Substitutions in a minibinder against bacterial ketosteroid isomerase

Target, ketosteroid isomerase: MSKSLVELAKEYSGAWAAHDPDAIAAMHTDDSVFELHDVGAPATGRAAVRDLIAILLTAVPDLRFELKRAHFGAEHFVTEYVMSGTAEGKPFAIAGADVFTMRDGLVGRKDSYLDWLAYQRQVGVDPVATFKALGR

Starting binder: LTEKQLKLIKALKDLIESLKKGDAEAVFYGYNEVIISMKENNIDKKYIRELKRLYRAYDKGSEDARLDAIELAEKVIEIVRSS

Folding the sequences together gives this model.
């Protein structure tokens, strides 16, 4: 049997929990787009997606996701979560949502929408500064 | 039984096991798989609505909802086997 989108979401979440950029990127299509909205330009292509993931995991080495809800369609799914970790020496926990557009059992596009106002209140800086400083 | 019916029965059994163990993460994924599979099998929407209600209460810590969700899942297995 082919894997359900629920099984794929579980595997994808597991790769992020393992902090494994190569395992995560392998679940994306070769032309995948990952857009972390309001923080930077979209990453286009599997290699750029992998590099963005590595930057995020380097910036927040204790990055975690607590899944709250999920919504599954035929060729897409949405997760709602709390993203947490330590940035700029300060802990944060912010609400977020991801929209996954799937193609052939792989992530063709991922759009991440996070509560960056809550981030700013908790960490004291603009997330653009946090991730731009590590994007070098 | 059709492949879709067997898939639903397996998903329901997996959800029951997750609920009995109290493994919240396994319940999260199992619940979502059951909802999808119940829709694919055209299960009466009243059972889908009730499972959603029970899951919300379970997620908030209701022990009664945990037990009721197990009972509902067992009932849906019997419905599928009797169809």
């Amino acid at each position: 049997m082919s894997k359900s989108l629920v099984e794929l979401a579980k595997e994808y979440s597991g790769a992020w929990a393992a902090h494994d950029p190569d395992a995560i990127a392998a679940m994306h299509t070769d032309d995948s787009v990952f857009e972390l909205h309001d923080v930077g330009a979209p990453a286009t292509g599997r290699a750029a997606v992998r590099d963005l993931i590595a930057i995020l995991l380097t910036a927040v080495p204790d990055l975690r996701f607590e899944l709250k809800r999920a919504h599954f369609g035929a060729e897409h799914f949405v997760t709602e979560y709390v993203m947490s970790g330590t940035a700029e020496g300060k802990p944060f926990a912010i609400a977020g949502a991801d929209v996954f557009t799937m193609r052939d059992g792989l992530v063709g596009r991922k759009d991440s929408y996070l509560d960056w106002l809550a981030y700013q209140r908790q960490v004291g800086v603009d997330p653009v500064a946090t991730f731009k400083a590590l994007g070098r | 039984l059709t492949e879709k019916q067997l898939k639903l029965i397996k998903a329901l059994k997996d959800l029951i096991e997750s609920l009995k163990k109290g493994d919240a993460e396994a319940v999260f994924y199992g619940y979502n798989e059951v909802i999808i599979s119940m829709k694919e099998n055209n299960i009466d929407k009243k059972y889908i609505r009730e499972l959603k209600r029970l899951y919300r209460a379970y997620d908030k810590g209701s022990e009664d909802a945990r037990l009721d969700a197990i009972e509902l899942a067992e009932k849906v297995i019997e419905i599928v086997r009797s169809s």

All structures and binding effects described here are predicted by computation; none has been measured in a laboratory.

1. The first mutant carries E33→D. In the starting binder, which serves as the reference, E33 lies in helix 2, hydrogen bonds to target S4 and rests against target V6. Computed binding drops sharply, and the glutamate stays. The mutant cannot be placed on the target with confidence. Aspartate has the same charge but is one methylene shorter, which suggests that the carboxylate needs the longer reach.

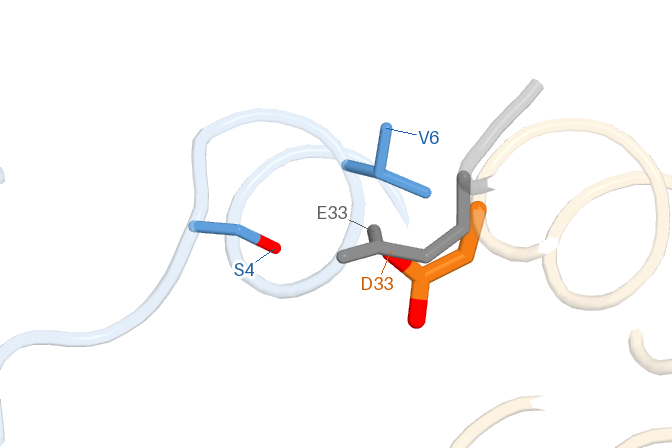
E33→D beside target S4 and V6, with the old side chain in gray, the new one in orange and target residues in blue. The close-ups each come from a single predicted structure, whose polar contacts are dashed; the discussion ignores those that don't recur across predictions.

2. F28→E replaces a helix 2 ring that lies on the target's strand residues L67, R69 and A70. The modelled interface deteriorates severely, so F28 is retained. No reliable bound arrangement emerges. Glutamate probably fails to cover this largely nonpolar patch, and its charge would be costly to remove from water.

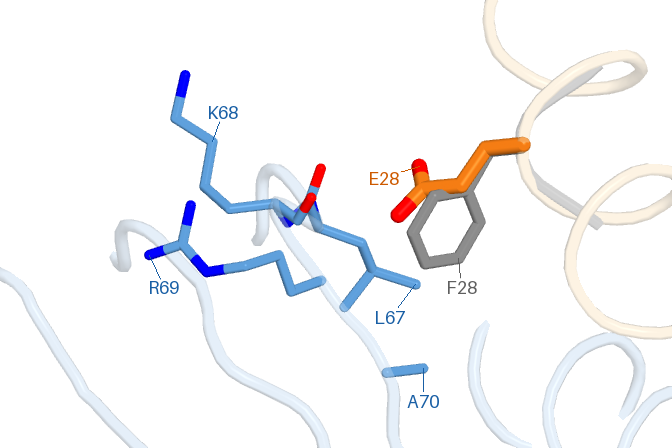
F28→E, overlaid on the reference pose, with target L67, K68, R69 and A70.

3. One helical turn along, N32→Y alters a small polar residue in contact with target V6 and F72. Computed binding goes up greatly, and this mutant becomes the reference. Y32 keeps both contacts, adds packing against target A70 and hydrogen bonds to its backbone. Elsewhere, binder E25 gains contacts with target S13 and L67, and binder Y29 also reaches S13. The larger side chain seems to fill space along the strand and seat the whole helix better.

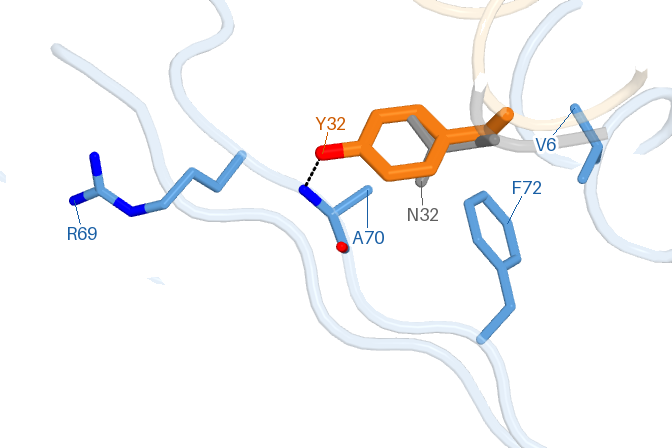
N32→Y among target V6, R69, A70 and F72.

4. Y32→V exchanges that tyrosine, with its contacts to target V6, A70 and F72, for a short branched side chain. The result is a large fall in computed binding, and Y32 stays. The binder's position becomes uncertain. Nonpolar character alone appears insufficient, since valine has neither the span of the ring nor a hydroxyl to offer the target backbone.

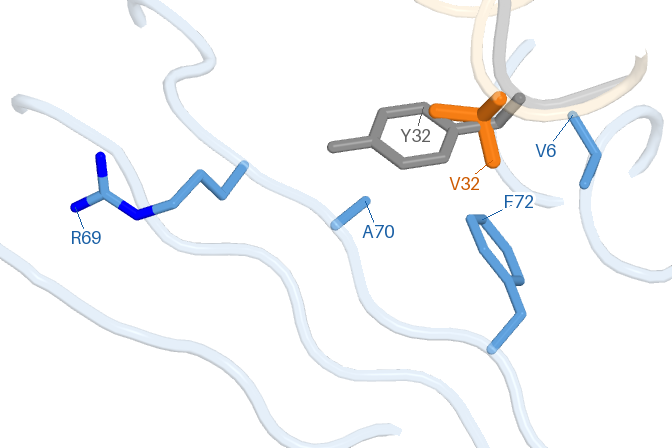
Y32→V with target V6, R69, A70 and F72.

5. The substitution Y29→T affects a helix 2 residue that touches V6, A9, K10 and S13 on the target's helix and L67 on its strand. The modelled interface is far poorer, and the reference is unchanged. There is no dependable pose from which to read contacts. Threonine is probably too small to bridge helix and strand as the ring does.

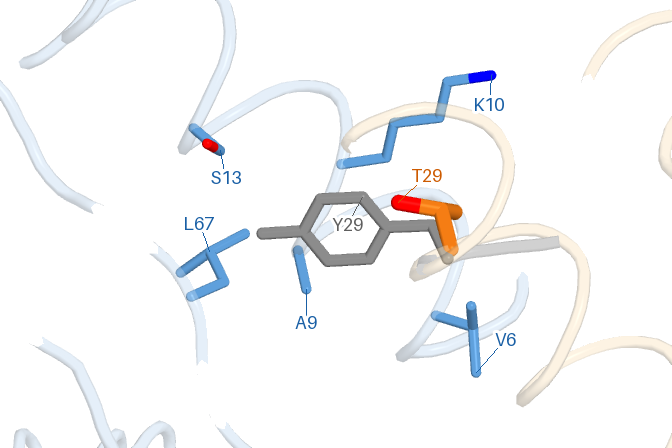
Y29→T, superimposed on the reference pose, with target V6, A9, K10, S13 and L67.

6. In E25→H, the outgoing glutamate of helix 2 hydrogen bonds to target S13 and leans on target L67. Computed binding is essentially unchanged, and the substitution is not adopted. Histidine also hydrogen bonds to S13 and packs against it instead of L67. One polar partner for the serine apparently serves about as well as the other.

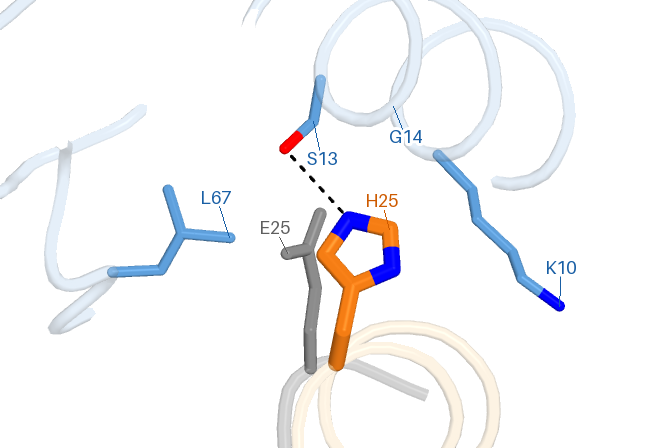
E25→H near target K10, S13, G14 and L67.

7. E25→R reverses the charge of the same glutamate, the partner of target S13 and L67. The modelled interface improves, and R25 enters the reference. Arginine lies against target S13 and donates a hydrogen bond to the backbone of target K10, although that bond does not appear consistently. Its length and flat guanidinium group may suit the surface of the target's helix.

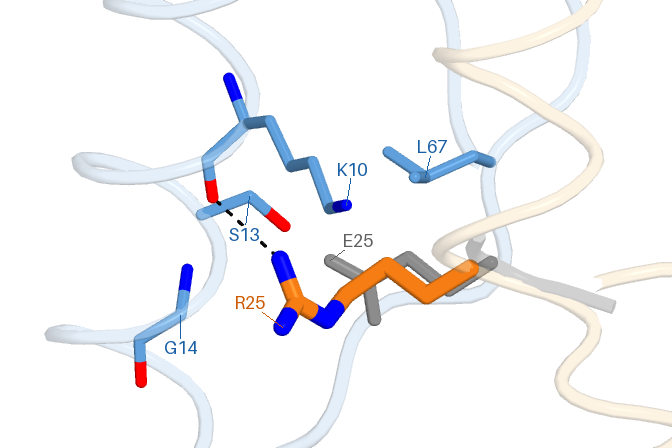
E25→R near target K10, S13, G14 and L67.

8. G30→D adds a side chain at a helix 2 position that has no steady contact with the target. Computed binding goes up, and D30 is carried forward alongside R25 and Y32. The aspartate forms a salt bridge with target K10, a lysine already touched by binder Y29. Pairing the charge beside this packed region is the likely source of the gain.

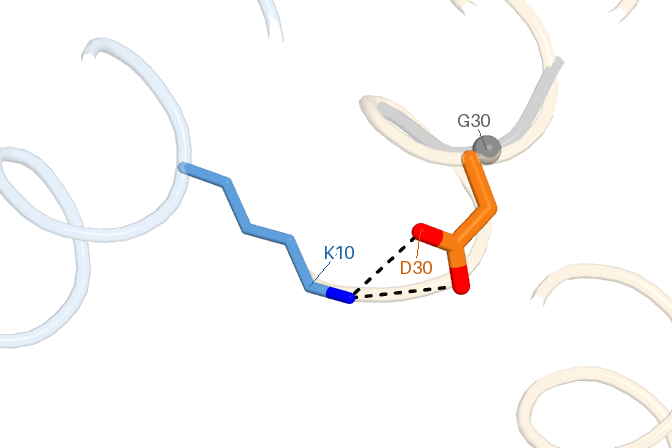
G30→D opposite target K10.

9. Y29→N puts a small amide in place of the ring that spans target V6, A9, K10, S13 and L67. A steep loss of computed binding follows, so the tyrosine remains. As with threonine, the binder finds no convincing placement. Both results point to a need for a broad nonpolar surface here.

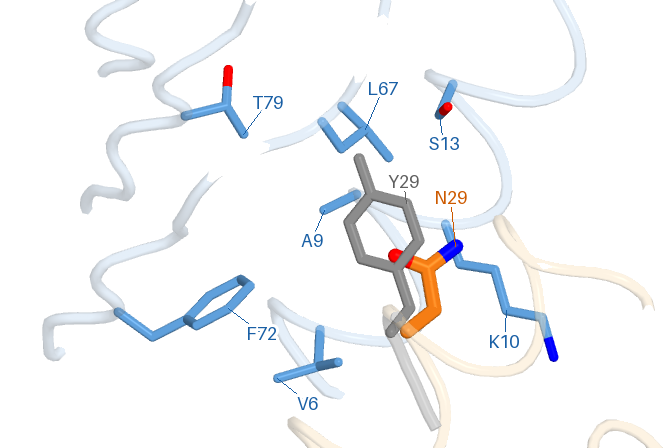
Y29→N, overlaid on the reference pose, with target V6, A9, K10, S13, L67, F72 and T79.

10. A26→S adds a hydroxyl to a helix 2 alanine that only grazes target K10. The modelled interface is about as good as before, and the reference keeps A26. Serine makes the same marginal contact, presumably because both side chains are too short to engage the lysine.

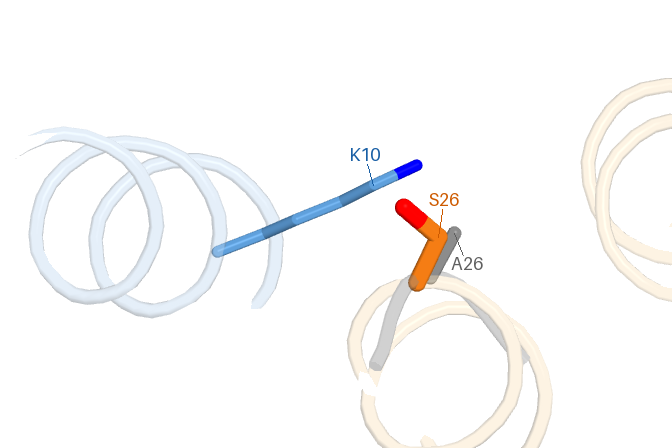
A26→S beside target K10.

11. D30→E lengthens the acidic side chain that pairs with target K10. Computed binding goes down, leaving D30 in place. Glutamate still forms the salt bridge, so the contacts alone do not explain the difference. One possibility is that the longer chain gives up more freedom of motion to make the same pair.

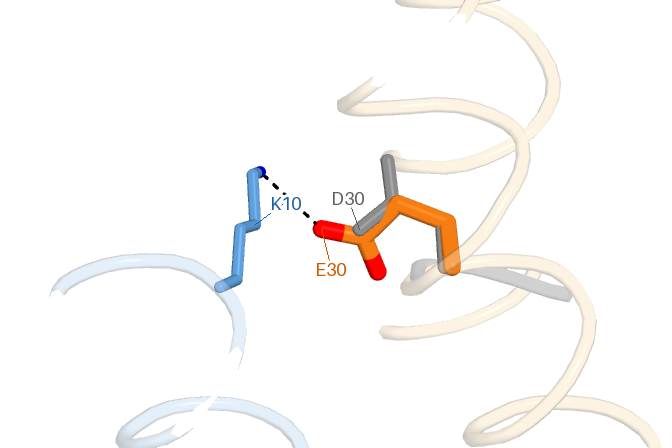
D30→E opposite target K10.

12. With A26→E, an acid replaces the alanine at the fringe of target K10. Computed binding holds level, and the substitution is set aside. Glutamate packs against the lysine without forming a salt bridge. Binder R25 gains a hydrogen bond to target S13, and binder Y29 touches target F72, but these additional contacts bring no clear predicted benefit.

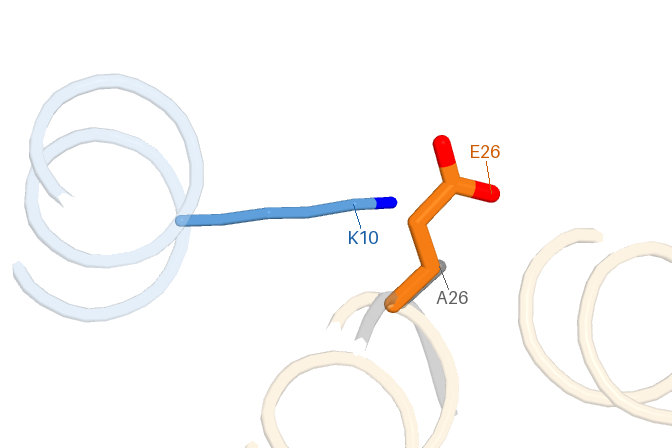
A26→E beside target K10.

13. E33→V places a nonpolar residue where glutamate hydrogen bonds to target S4 and contacts target V6. The modelled interface deteriorates markedly, and E33 is kept. Valine still touches V6, but the hydrogen bond is gone, and binder I36 loses contact with target F72. The bond to S4 may help hold this end of helix 2 against the target.

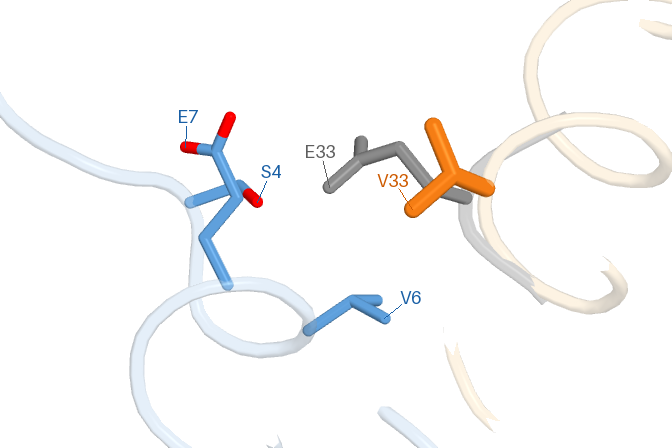
E33→V with target S4, V6 and E7.

14. D30→L swaps the salt bridge partner of target K10 for a hydrocarbon side chain of similar shape. Computed binding falls far below that of the reference, which retains D30. Leucine lies against the lysine but cannot pair with its charge, and binder I36 again parts from target F72. The position appears to call for a complementary charge more than for packing.

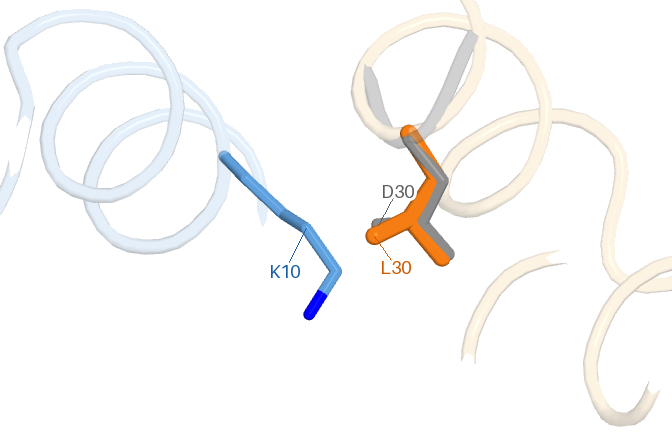
D30→L opposite target K10.

15. E33→I introduces a larger branched residue at the site facing target S4 and V6. Here too computed binding is much reduced, and the glutamate stays. Isoleucine touches V6 but makes no bond to S4, while binder Y29 loses target V6 and binder I36 loses target F72. Added nonpolar bulk seems no substitute for the polar contact, and branching near the backbone may disturb how the helix sits.

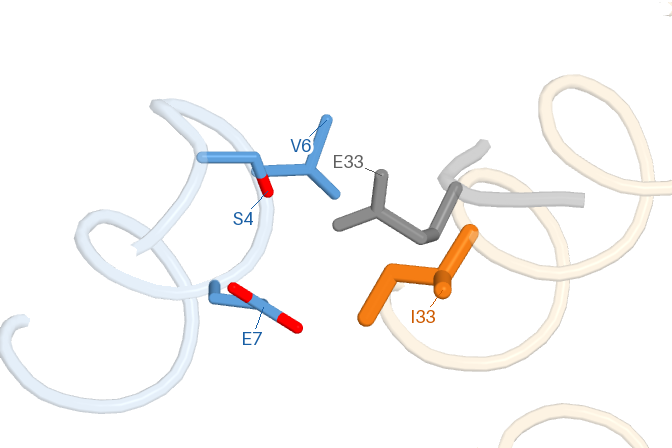
E33→I with target S4, V6 and E7.

16. R25→K exchanges the arginine lying against target S13 for another positively charged residue. The modelled interface becomes much worse, so R25 remains. Lysine leaves S13 and hydrogen bonds to the backbone of target F65 instead. Positive charge alone thus seems not to account for arginine's advantage, and the shape of the end group may matter more.

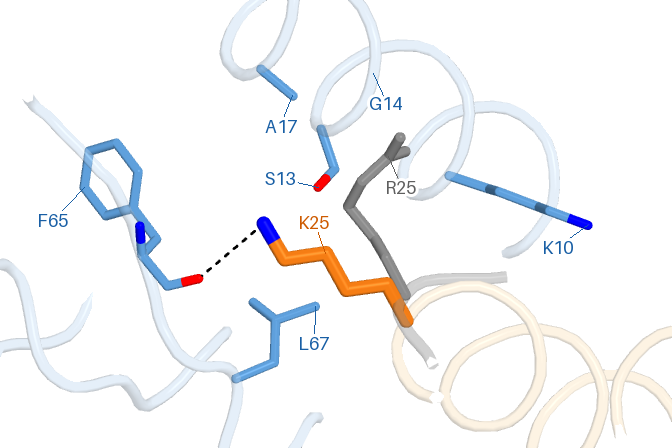
R25→K among target K10, S13, G14, A17, F65 and L67.

17. Y29→F removes the hydroxyl from the ring that contacts target V6, A9, K10, S13 and L67. Computed binding scarcely moves, and the reference keeps its tyrosine. Phenylalanine touches the same target residues. Taken with the threonine and asparagine mutants, this suggests that the ring does the work and the hydroxyl is dispensable.

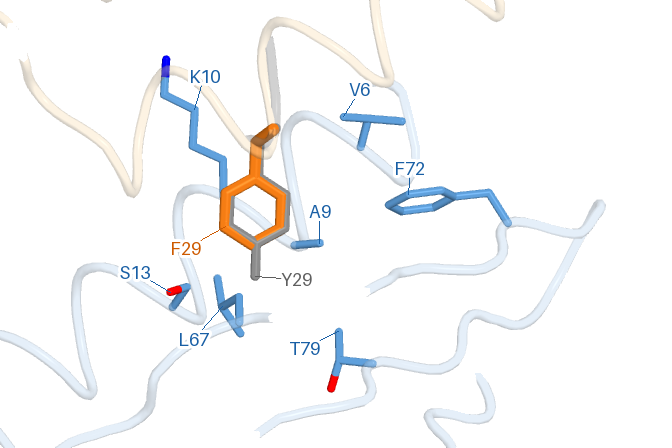
Y29→F with target V6, A9, K10, S13, L67, F72 and T79.

18. A26→I enlarges the alanine that brushes target K10. The modelled interface is neither clearly better nor clearly worse, and A26 stays. Isoleucine packs against the lysine, and binder R25 gains a hydrogen bond to target S13. Since small polar, acidic and bulky nonpolar residues all fare alike, this position is probably peripheral.

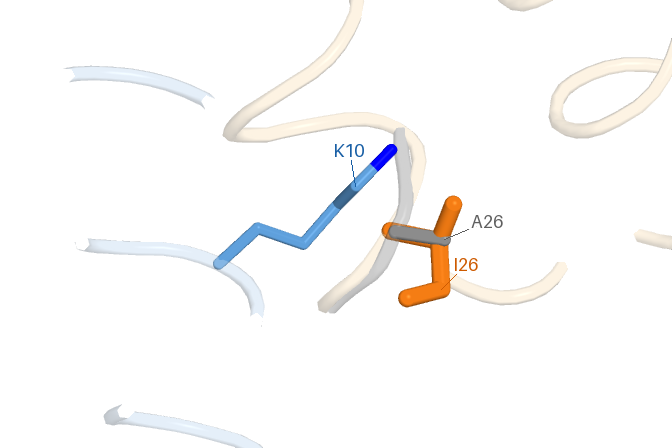
A26→I beside target K10.

19. R25→Y sets an aromatic ring where arginine rests on target S13. Computed binding declines steeply, and the arginine is retained. Tyrosine hydrogen bonds to the backbone of target K10 and G14 and packs against target S13 and L67, while binder Y29 gains a hydrogen bond to S13. These contacts do not explain the loss, and they show that a richer set of contacts need not mean stronger predicted binding.

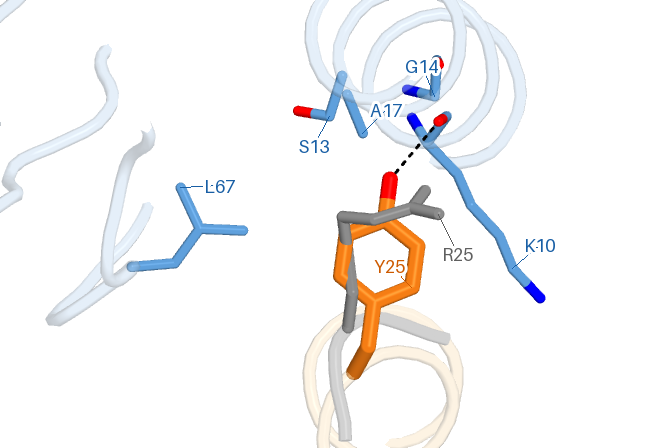
R25→Y among target K10, S13, G14, A17 and L67.

The best design in the series combines E25→R, G30→D and N32→Y. Its computed binding is far above that of the starting binder, and its interface is predicted with confidence.

Final binder: LTEKQLKLIKALKDLIESLKKGDARAVFYDYYEVIISMKENNIDKKYIRELKRLYRAYDKGSEDARLDAIELAEKVIEIVRSS

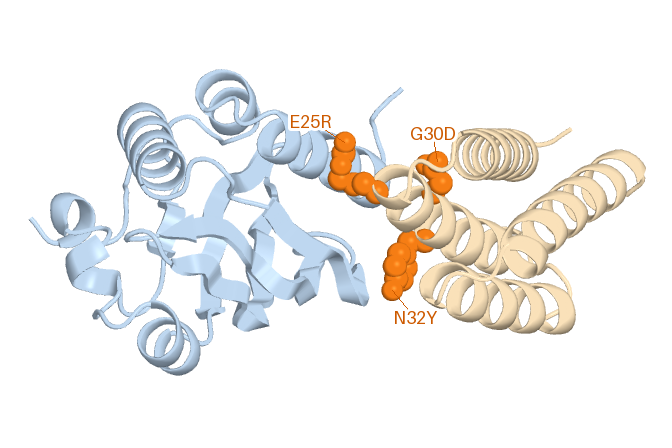
The final complex, with the target in pale blue, the binder in pale orange and the side chains that differ from the start as orange spheres.

Against this target, the predictions favor a binder helix with an aromatic centre. Binder F28 covers the target strand from L67 to A70. Position 29 needs a ring, tyrosine or phenylalanine, to span the target's helix and L67. At position 32 the preferred residue is tyrosine, which packs against target A70 and F72 and hydrogen bonds to the A70 backbone. Binder I36 also touches target F72, although no mutant tests it directly.

Around this centre, the predictions favor polar side chains of particular length and shape: glutamate at binder position 33 to reach target S4, aspartate at 30 to pair with target K10, and arginine at 25 to lie against target S13. Binder position 26 tolerates every replacement tried, without clear gain.

The choices predicted to weaken binding are glutamate at 28, small residues at 29 or 32, nonpolar residues in place of the acids at 30 or 33, and lysine or tyrosine at 25. Even substitutions that conserve charge call for care, since those at 25, 30 and 33 all lower computed binding.